Engineer: The target is a DUF3253 domain-containing protein from Flavobacteriales, and the binder is a nanobody.
Target sequence: MKNISTTIMKFAESRGLEKTFCPSEVARELFPETWRKEMERVRLEADKLVKAKKIEVVQKGVVQSKLPSQLTGPIRLRISHN
Starting nanobody, the first reference: EVQLVESGGGLVQAGGSLRLSCAASGSTSDIFLMRWYRQAPGKQRELVASIFSNGGTGYVDSVKGRFTISRDNAENTLYLQMNSLKPEDTAVYYCWDLVLTDNVDDYWGQGTQVTVSS

Folding the sequences together gives this model.
């Protein structure tokens, strides 16, 4: 079954250790017709991965201490370096 | 459940080479990302090298050109070829795997000592 968390990790793999990706890329892959409606859900799943230190969230070029669902405006994700 | 066992560590003179291995056992079919970390005495554990399931790799600057990470998916074994070793490479080296199932879980090995003498 398609899974938001594993899809986030597959996008992270495709970008490698340094590049970021937008959560909307995950939403568009999984929910092409309704992706805007799914964005909050994607951010909530990304929260779990940030808490588990598997990914980090970047906003305006800076790694954030807040969770993806707690941030407003555009964010990006990447594989955690820790 | 995945168990990781490192081997291949030891004592080597500066300029020498070692090859580390990490054998994975258990539920290994969903191993996604594998890494080597190291921890020198009195220092925090640091990333050394990463390899993704698609073969993509990354290295920290201090080991680029000297270390090569590789994996054998059929054997579920991770390798680190370490050439041109320096005393500052002395550390316990740890294997780490990320597993994707319905969950995202990670596993650590117990570590293998590498000592590089001058």
């Amino acid at each position: 079954m398609k899974n938001i968390s594993t899809t986030i990790m597959k996008f992270a793999e495709s970008r490698g250790l340094e590049k970021t990706f937008c959560p909307s890329e995950v939403a568009r892959e999984l929910f092409p017709e309704t992706w805007r409606k799914e964005m909050e859900r994607v951010r909530l799943e990304a929260d779990k991965l940030v808490k588990a230190k598997k990914i980090e969230v970047v906003q305006k070029g800076v790694v954030q201490s807040k969770l993806p669902s707690q941030l407003t405006g555009p964010i990006r994700l990447r594989i955690s370096h820790n | 459940e995945v168990q990781l066992v490192e081997s291949g560590g030891g004592l080597v003179q500066a300029g020498g080479s070692l090859r580390l291995s990490c054998a994975a056992s258990g539920s290994t079919s969903d191993i996604f990302l594998m890494r080597w970390y190291r921890q020198a005495p009195g220092k925090q554990r640091e990333l050394v090298a990463s390899i993704f399931s698609n073969g993509g790799t990354g290295y920290v600057d201090s080991v680029k050109g000297r270390f090569t990470i590789s994996r054998d998916n059929a054997e579920n074994t991770l390798y680190l070829q370490m050439n041109s070793l320096k005393p500052e490479d002395t550390a316990v080296y740890y294997c780490w795997d990320l597993v994707l199932t319905d969950n995202v879980d990670d596993y650590w090995g117990q570590g293998t000592q590498v000592t590089v003498s001058s």
Every structure and every binding outcome discussed here is computed, not measured, so even a plausible effect remains a prediction. The first round pairs L33Y in CDR1 with S50A in CDR2. Is this variant predicted to be a stronger or weaker binder than the reference?

Analyst: Weaker, by prediction, so the reference stays. In the reference, the binder's Leu33 packs against the target's Ile79, a strand residue, and Ser50 rests on the target's Leu17, in a loop. The model finds no reliable placement for the variant, so the new contacts are unknown. Tyrosine is bulkier and more polar than leucine, which may suit Ile79 less well, but the two changes aren't separated.

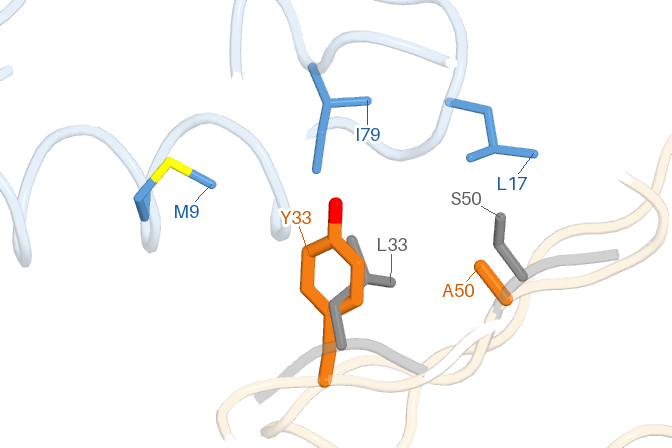
Close-up of L33Y and S50A, with the old side chains in gray, the new ones in orange and the target's Met9, Leu17 and Ile79 in blue. The close-ups each come from a single predicted structure, whose polar contacts are dashed; some don't hold up in repeat predictions, and the text doesn't count them.

Engineer: Next come two neighbors in CDR2, F52Y and S53E. Is the pair predicted to be a gain-of-affinity substitution?

Analyst: No, the prediction is reduced affinity, and the reference is kept. Phe52 of the binder lies against the target's Glu13, Gly16 and Leu17. Ser53 hydrogen-bonds to Glu13 through both its backbone and its side chain. With the changes, the pose is no longer dependable. S53E sets a negative side chain near the target's negative Glu13, so repulsion is a likely contributor, though F52Y could matter too.

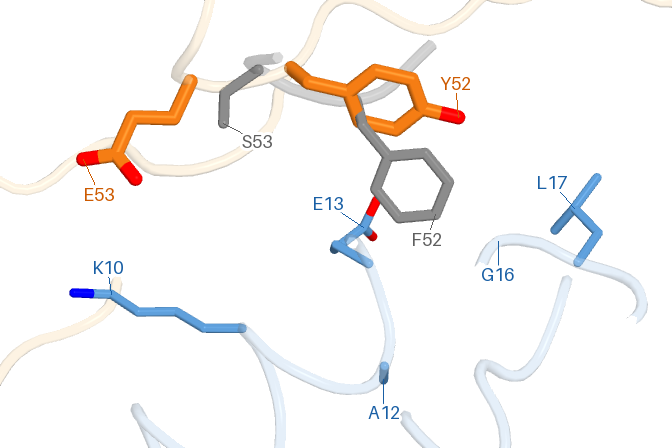
Close-up of F52Y and S53E, with the target's Lys10, Ala12, Glu13, Gly16 and Leu17.

Engineer: This round takes L33R in CDR1 with D106R in CDR3. What is the expected binding outcome relative to the reference?

Analyst: Likely impaired, and by a large margin, so nothing is carried forward. Leu33 covers the target's Ile79, while Asp106 packs on the target's Lys54 and forms a salt bridge with it. No trustworthy pose comes out for the variant. D106R replaces a charge that attracts Lys54 with one that should repel it, and L33R puts a charge where a greasy contact was. Either could account for the predicted loss.

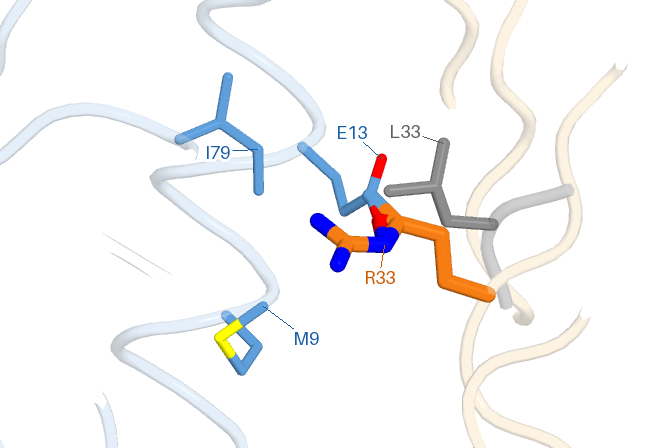
Close-up of L33R, with the target's Met9, Glu13 and Ile79.

Engineer: Now Y59F in CDR2 together with V104P in CDR3. Is the variant predicted to bind more strongly or more weakly than the reference?

Analyst: Much more weakly, in the model's view; the reference is unchanged. Tyr59 only grazes the target's Leu17. Val104 does more, packing on Met9 and Leu49 from the target's helices and on Lys54 from a loop. The variant's own contacts can't be read with confidence. Proline is rigid and may disturb the CDR3 loop, but this pair alone can't assign the blame.

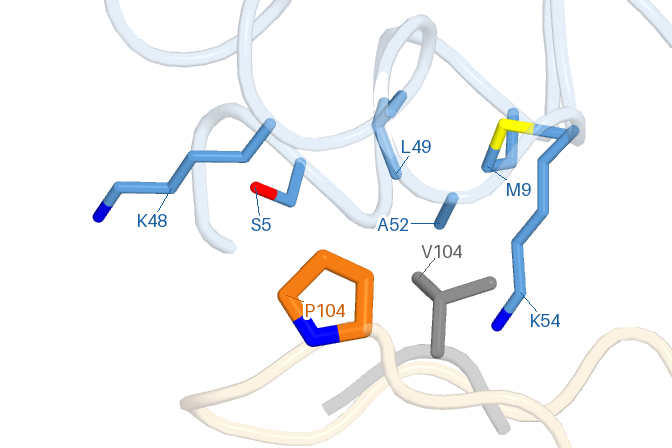
Close-up of V104P, with the target's Ser5, Met9, Lys48, Leu49, Ala52 and Lys54.

Engineer: Y59F returns, this time with D105I in CDR3. Is this pair predicted to raise affinity?

Analyst: No, affinity is predicted to be about unchanged, and the reference stays in place. Phe59 brushes the target's Leu17 just as Tyr59 did, and residue 105 has no lasting target contact before or after. Elsewhere, the binder's Asp102 gains packing and a salt bridge with the target's Lys2, while Ser50 loses its contact with Leu17. Those shifts may offset each other. Since Y59F is tolerated here, V104P becomes the likelier culprit in the previous round.

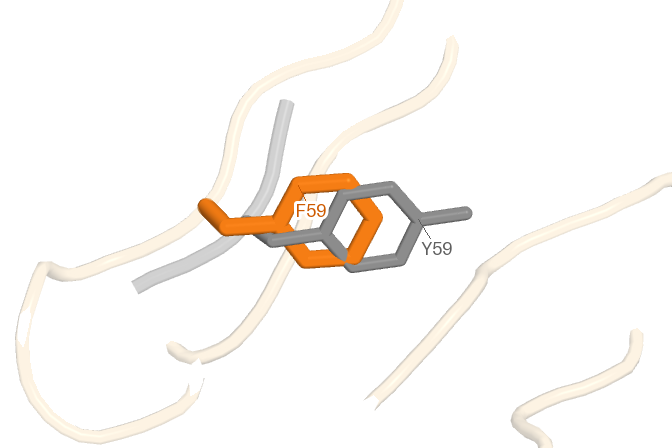
Close-up of Y59F, with no target residue close enough to be drawn.

Engineer: Then L33W in CDR1 joins V104P in CDR3. What binding outcome is expected against the reference?

Analyst: Likely impaired, again by a wide margin, so the reference holds. Leu33 gives up its place against the target's Ile79 to a much larger tryptophan, and Val104 gives up its packing on Met9, Leu49 and Lys54 to proline. The variant's pose is too uncertain to show what replaces them. V104P has now been in two pairs with large predicted losses, which adds to the suspicion without isolating it.

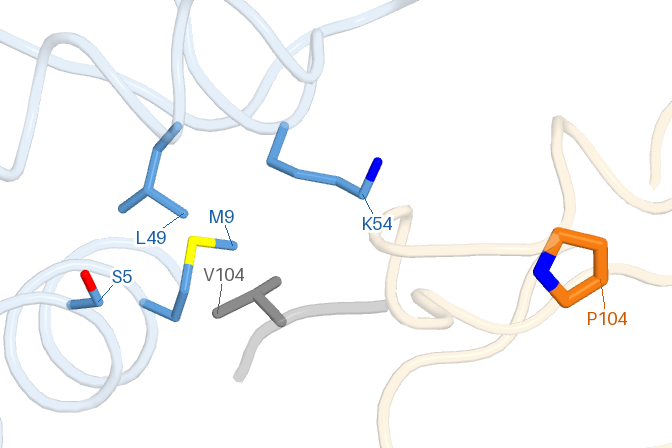
Close-up of V104P laid onto the earlier design's pose, with the target's Ser5, Met9, Leu49 and Lys54.

Engineer: Two CDR1 changes follow, F32H and R35W. Is the variant predicted to be a stronger or weaker binder than the reference?

Analyst: Weaker, on the predictions, and neither change is kept. Phe32 packs on Met9, Lys10 and Glu13 of a target helix, and Arg35 uses its side chain to hydrogen-bond to the backbone of the target's Ser80. The model doesn't place the variant firmly. Tryptophan is bulky and far less able to hydrogen-bond than arginine, so losing the Ser80 bond is a reasonable suspect, with F32H a possible partner.

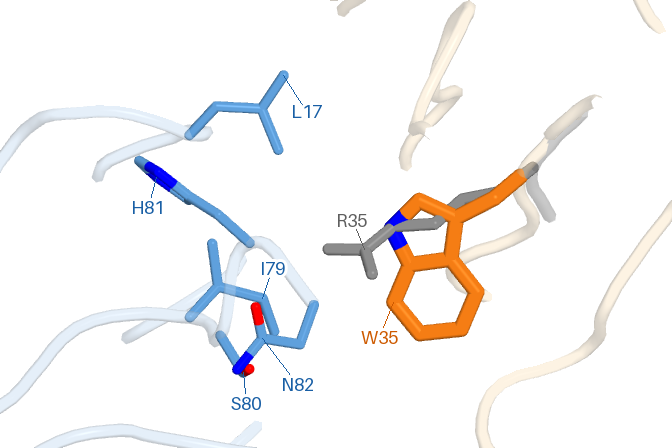
Close-up of R35W laid onto the earlier design's pose, with the target's Leu17, Ile79, Ser80, His81 and Asn82.

Engineer: Here is a single change in CDR2, F52L. Is it a predicted gain-of-affinity substitution?

Analyst: No, affinity is predicted to stay about level, so the reference remains as it was. Leu52 keeps all of Phe52's packing, on the target's Glu13, Gly16 and Leu17. Around it, the binder's Thr101 gains a backbone hydrogen bond to Thr6, while Tyr37 loses its bond to the backbone of Asn82 and Asn54 stops packing on Glu13. Leucine is smaller but still greasy, which is probably why the swap is tolerated.

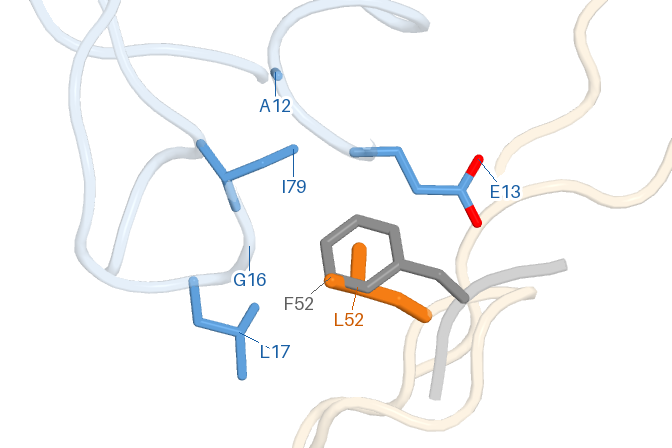
Close-up of F52L, with the target's Ala12, Glu13, Gly16, Leu17 and Ile79.

Engineer: The same position again, alone, but with a charge: F52K. What is the expected outcome relative to the reference?

Analyst: Likely impaired, so phenylalanine stays at 52. The same three target residues, Glu13, Gly16 and Leu17, are at stake, and the model gives no firm pose with lysine. A positive charge might be expected to please the negative Glu13, yet the prediction goes the other way. Giving up a greasy side chain beside Leu17 seems to cost more than any attraction returns.

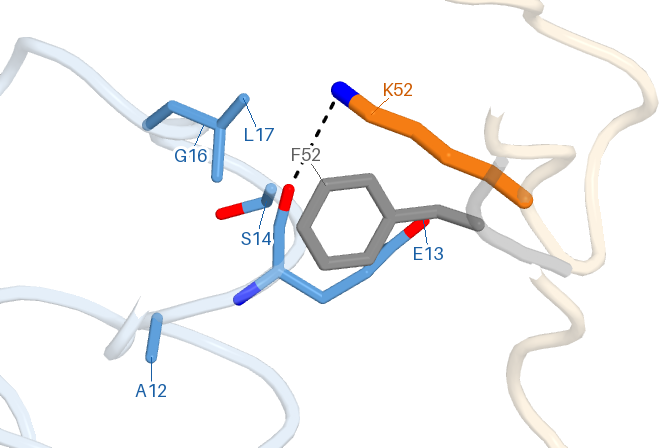
Close-up of F52K, with the target's Ala12, Glu13, Ser14, Gly16 and Leu17.

Engineer: R35W comes back, now with D106W in CDR3. Is this variant predicted to bind more strongly or more weakly than the reference?

Analyst: Much more weakly, by prediction, and the reference stands. Arg35 holds the backbone of the target's Ser80, and Asp106 holds Lys54 through packing and a salt bridge. Tryptophan carries no charge, so it can't replace that salt bridge. The variant's pose is unreliable, and the two losses can't be weighed separately.

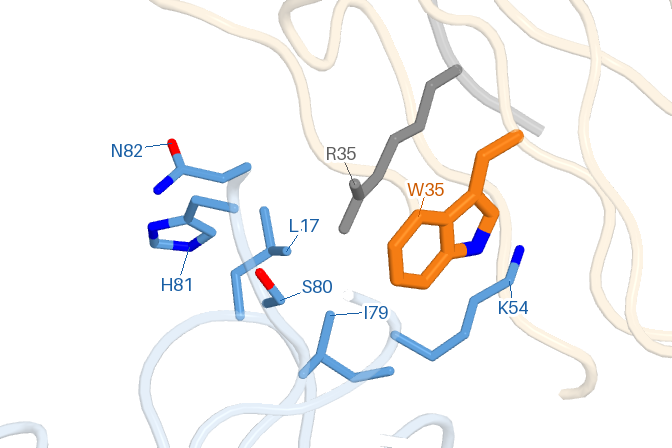
Close-up of R35W, with the target's Leu17, Lys54, Ile79, Ser80, His81 and Asn82.

Engineer: A single change in CDR2 now, N54T. Is it predicted to improve affinity?

Analyst: No, it is predicted to reduce it, so Asn54 is retained. In the reference, Asn54 packs on the target's Glu13 and makes a backbone hydrogen bond to it. Without a settled pose for Thr54, the fate of those contacts is unknown. Threonine is also small and polar, so the reason is unclear.

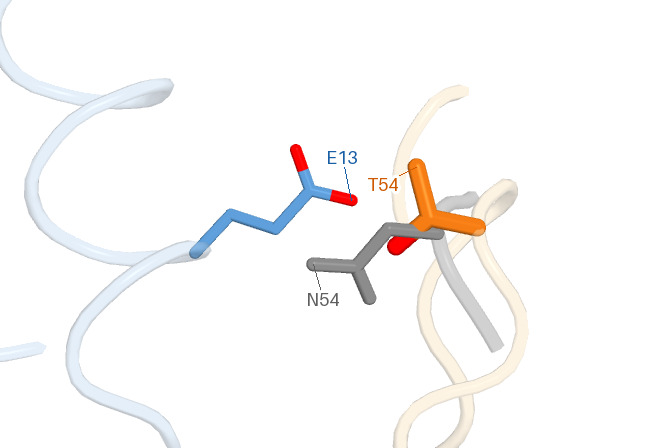
Close-up of N54T laid onto the earlier design's pose, with the target's Glu13.

Engineer: Another single change, D30G in CDR1. What binding outcome is expected relative to the reference?

Analyst: Likely improved, so D30G is carried forward and the reference now has Gly30. Neither Asp30 nor Gly30 has a lasting contact with the target, so the contacts don't explain the gain. The change removes a negative charge and adds backbone flexibility, but nothing here shows which of these matters, if either.

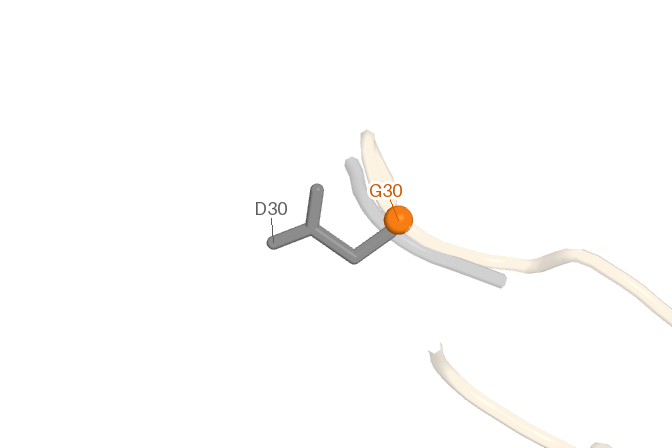
Close-up of D30G, with no target residue close enough to be drawn.

Engineer: On top of D30G, the next pair is F32V in CDR1 and F52L in CDR2. Is it predicted to be stronger or weaker than the new reference?

Analyst: Stronger, according to the model, and both changes join the reference. Val32 packs only on the target's Glu13, where Phe32 also reached Met9 and Lys10. Leu52 stays on Glu13, Gly16 and Leu17 but leaves Ile79. Asn54 loses both its packing on Glu13 and its backbone hydrogen bond. The variant has fewer contacts, yet a better prediction, which the contacts don't explain. F52L alone was about neutral before D30G, so F32V or the combination may matter more.

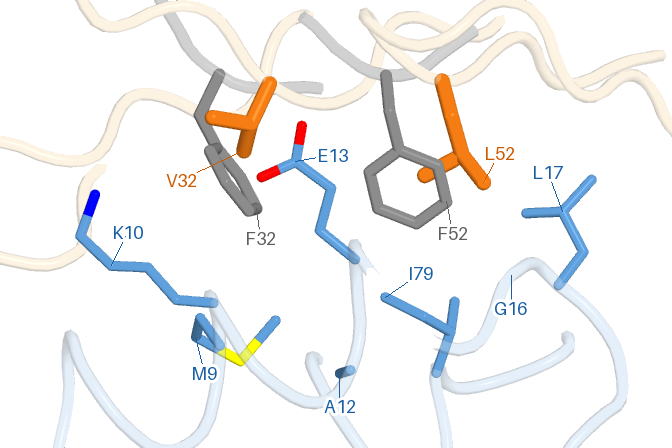
Close-up of F52L and F32V, with the target's Met9, Lys10, Ala12, Glu13, Gly16, Leu17 and Ile79.

Engineer: With those in place, I31R in CDR1 is paired with D105N in CDR3. Is this a predicted gain of affinity?

Analyst: Yes, affinity is predicted to improve, and both changes are carried forward. Ile31 has no lasting target contact, whereas Arg31 lightly touches the target's Glu13. Residue 105 stays clear of the target either way. Leu100 of the binder also gains packing on Thr6. Arginine's positive charge near Glu13 may help, but D105N can't be ruled out as a contributor.

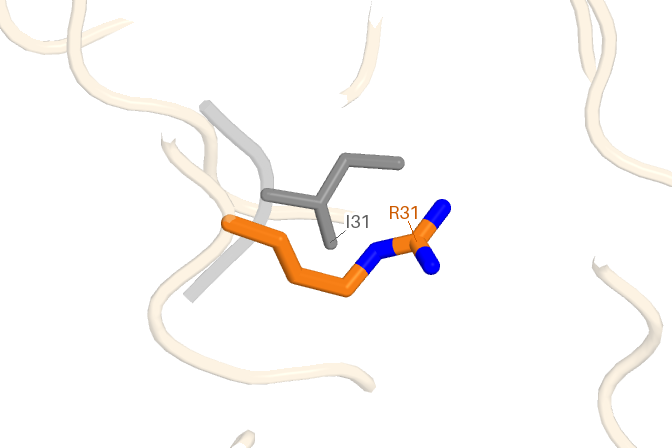
Close-up of I31R, with no target residue close enough to be drawn.

Engineer: From this updated reference, L52M in CDR2 goes with W96Q in CDR3. What is the expected outcome?

Analyst: Likely impaired, and heavily, so Leu52 and Trp96 stay. Met52 keeps Leu52's packing on the target's Gly16 and Leu17 and even adds Glu13. Trp96 packs on the target's Lys54, and Gln96 has no lasting contact at all. Losing that broad aromatic surface is the more likely cause, although the pair doesn't prove it.

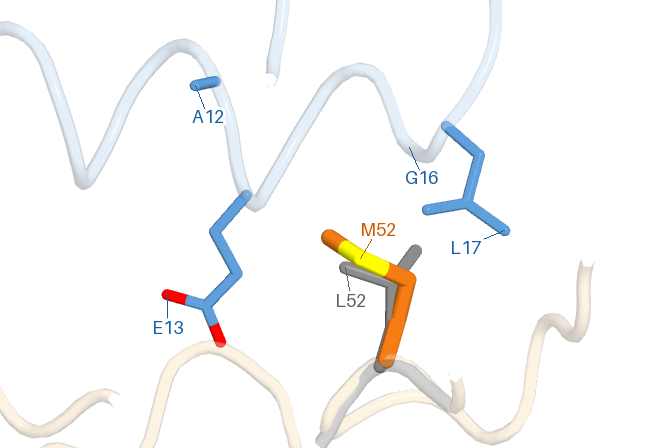
Close-up of L52M, with the target's Ala12, Glu13, Gly16 and Leu17.

Engineer: Now R31K in CDR1 with G58S in CDR2. Is the variant predicted to bind more strongly or more weakly than the reference?

Analyst: More weakly, the predictions say, so neither is adopted. Lys31 loses Arg31's light touch on the target's Glu13 despite keeping the positive charge. Ser58 still grazes Leu17 and now Glu18 as well. Leu100 drops its packing on Thr6. These small losses fit the direction of the result, but they don't show which change drives it.

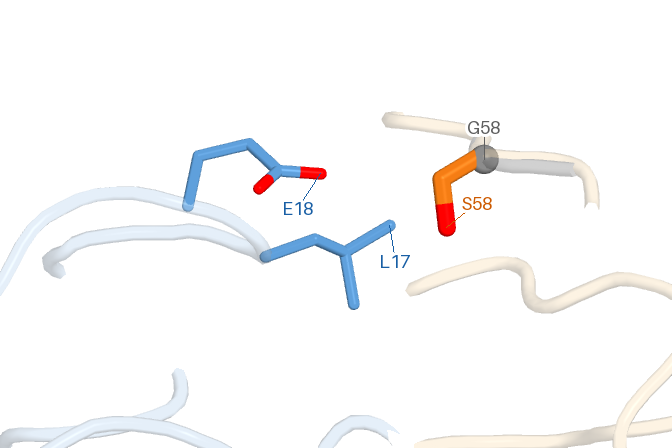
Close-up of G58S, with the target's Leu17 and Glu18.

Engineer: V32L in CDR1 and V104G in CDR3 come next. Is the pair predicted to gain affinity?

Analyst: No, it is predicted to reduce affinity by a large amount, and the reference is kept. Val32 packs on the target's Glu13. Val104 now sits against Ser5, Thr6, Met9 and Leu49, all on target helices. No dependable pose exists for the variant. Glycine has no side chain to fill that greasy spot, so V104G is a natural suspect, with V32L not cleared.

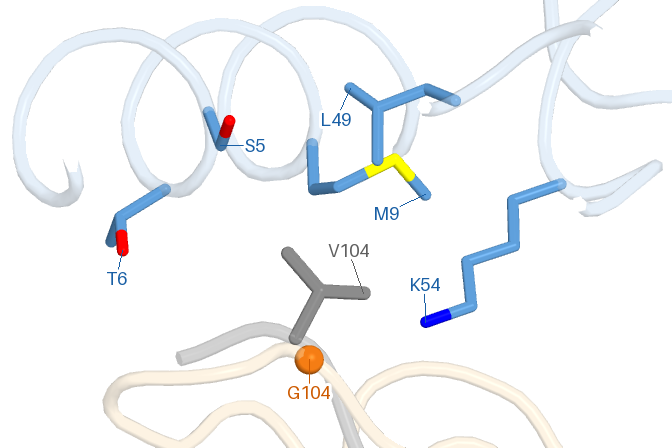
Close-up of V104G, with the target's Ser5, Thr6, Met9, Leu49 and Lys54.

Engineer: Two CDR3 changes, T101I and V104A. What binding outcome is expected relative to the reference?

Analyst: Likely impaired, once more by a large margin, so both are left out. Ala104 packs only on the target's Lys54, having lost Ser5, Thr6, Met9 and Leu49. Thr101's light touch on Thr6 also goes with isoleucine. Alanine is probably too small to hold the helix contacts, though T101I was changed at the same time.

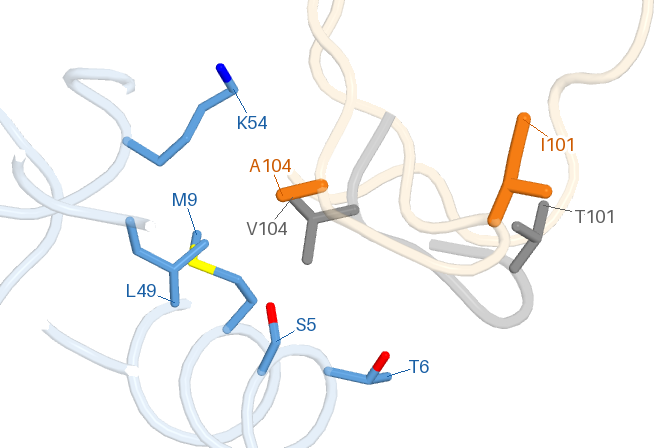
Close-up of V104A and T101I, with the target's Ser5, Thr6, Met9, Leu49 and Lys54.

Engineer: Which design is the overall best, then?

Analyst: The reference carrying D30G, I31R, F32V, F52L and D105N, which is predicted to bind far better than the starting nanobody.
Final nanobody: EVQLVESGGGLVQAGGSLRLSCAASGSTSGRVLMRWYRQAPGKQRELVASILSNGGTGYVDSVKGRFTISRDNAENTLYLQMNSLKPEDTAVYYCWDLVLTDNVNDYWGQGTQVTVSS

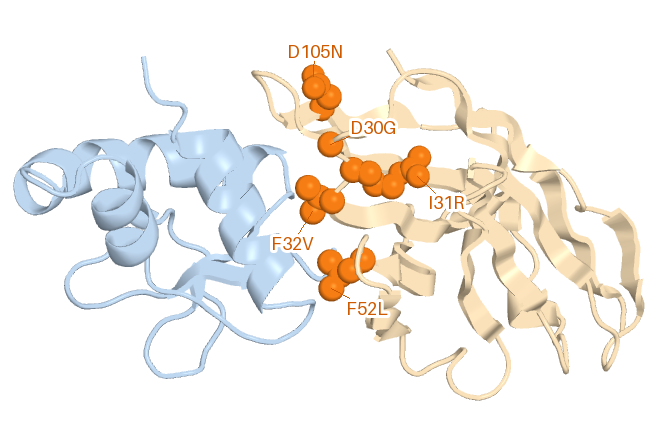
The whole final complex, with the target in pale blue, the binder in pale orange and the side chains that differ from the start as orange spheres.

Engineer: What does this target want from a binder?

Analyst: The predictions favor a greasy, well-fitted center with a few polar anchors around it. At 104, keep valine against the target's Met9 and Leu49: proline, glycine and alanine all came with large predicted losses, though always in pairs. At 33, keep leucine on Ile79, since tyrosine, arginine and tryptophan all sat in losing pairs. At 52, a greasy side chain suits Gly16 and Leu17. Leucine matched phenylalanine when tested alone, while lysine alone was worse.

For the anchors, Asp106 suits the positive Lys54, and Arg35 holds the backbone of Ser80. Replacements at both did poorly, but never singly. Trp96 appears useful on Lys54, with the same doubt. Near Glu13, avoid adding negative charge, as S53E may show, and keep Asn54, because N54T alone was worse even though later gains came without Asn54's contacts there.

At the CDR1 edge, Gly30 is favored on its own evidence, for reasons the contacts don't reveal. Val32 and Arg31 are favored only as parts of winning pairs, and lysine is a doubtful substitute for Arg31. More contact isn't automatically better here: the change from Phe32 and Phe52 to smaller side chains gave up contacts and still improved the prediction.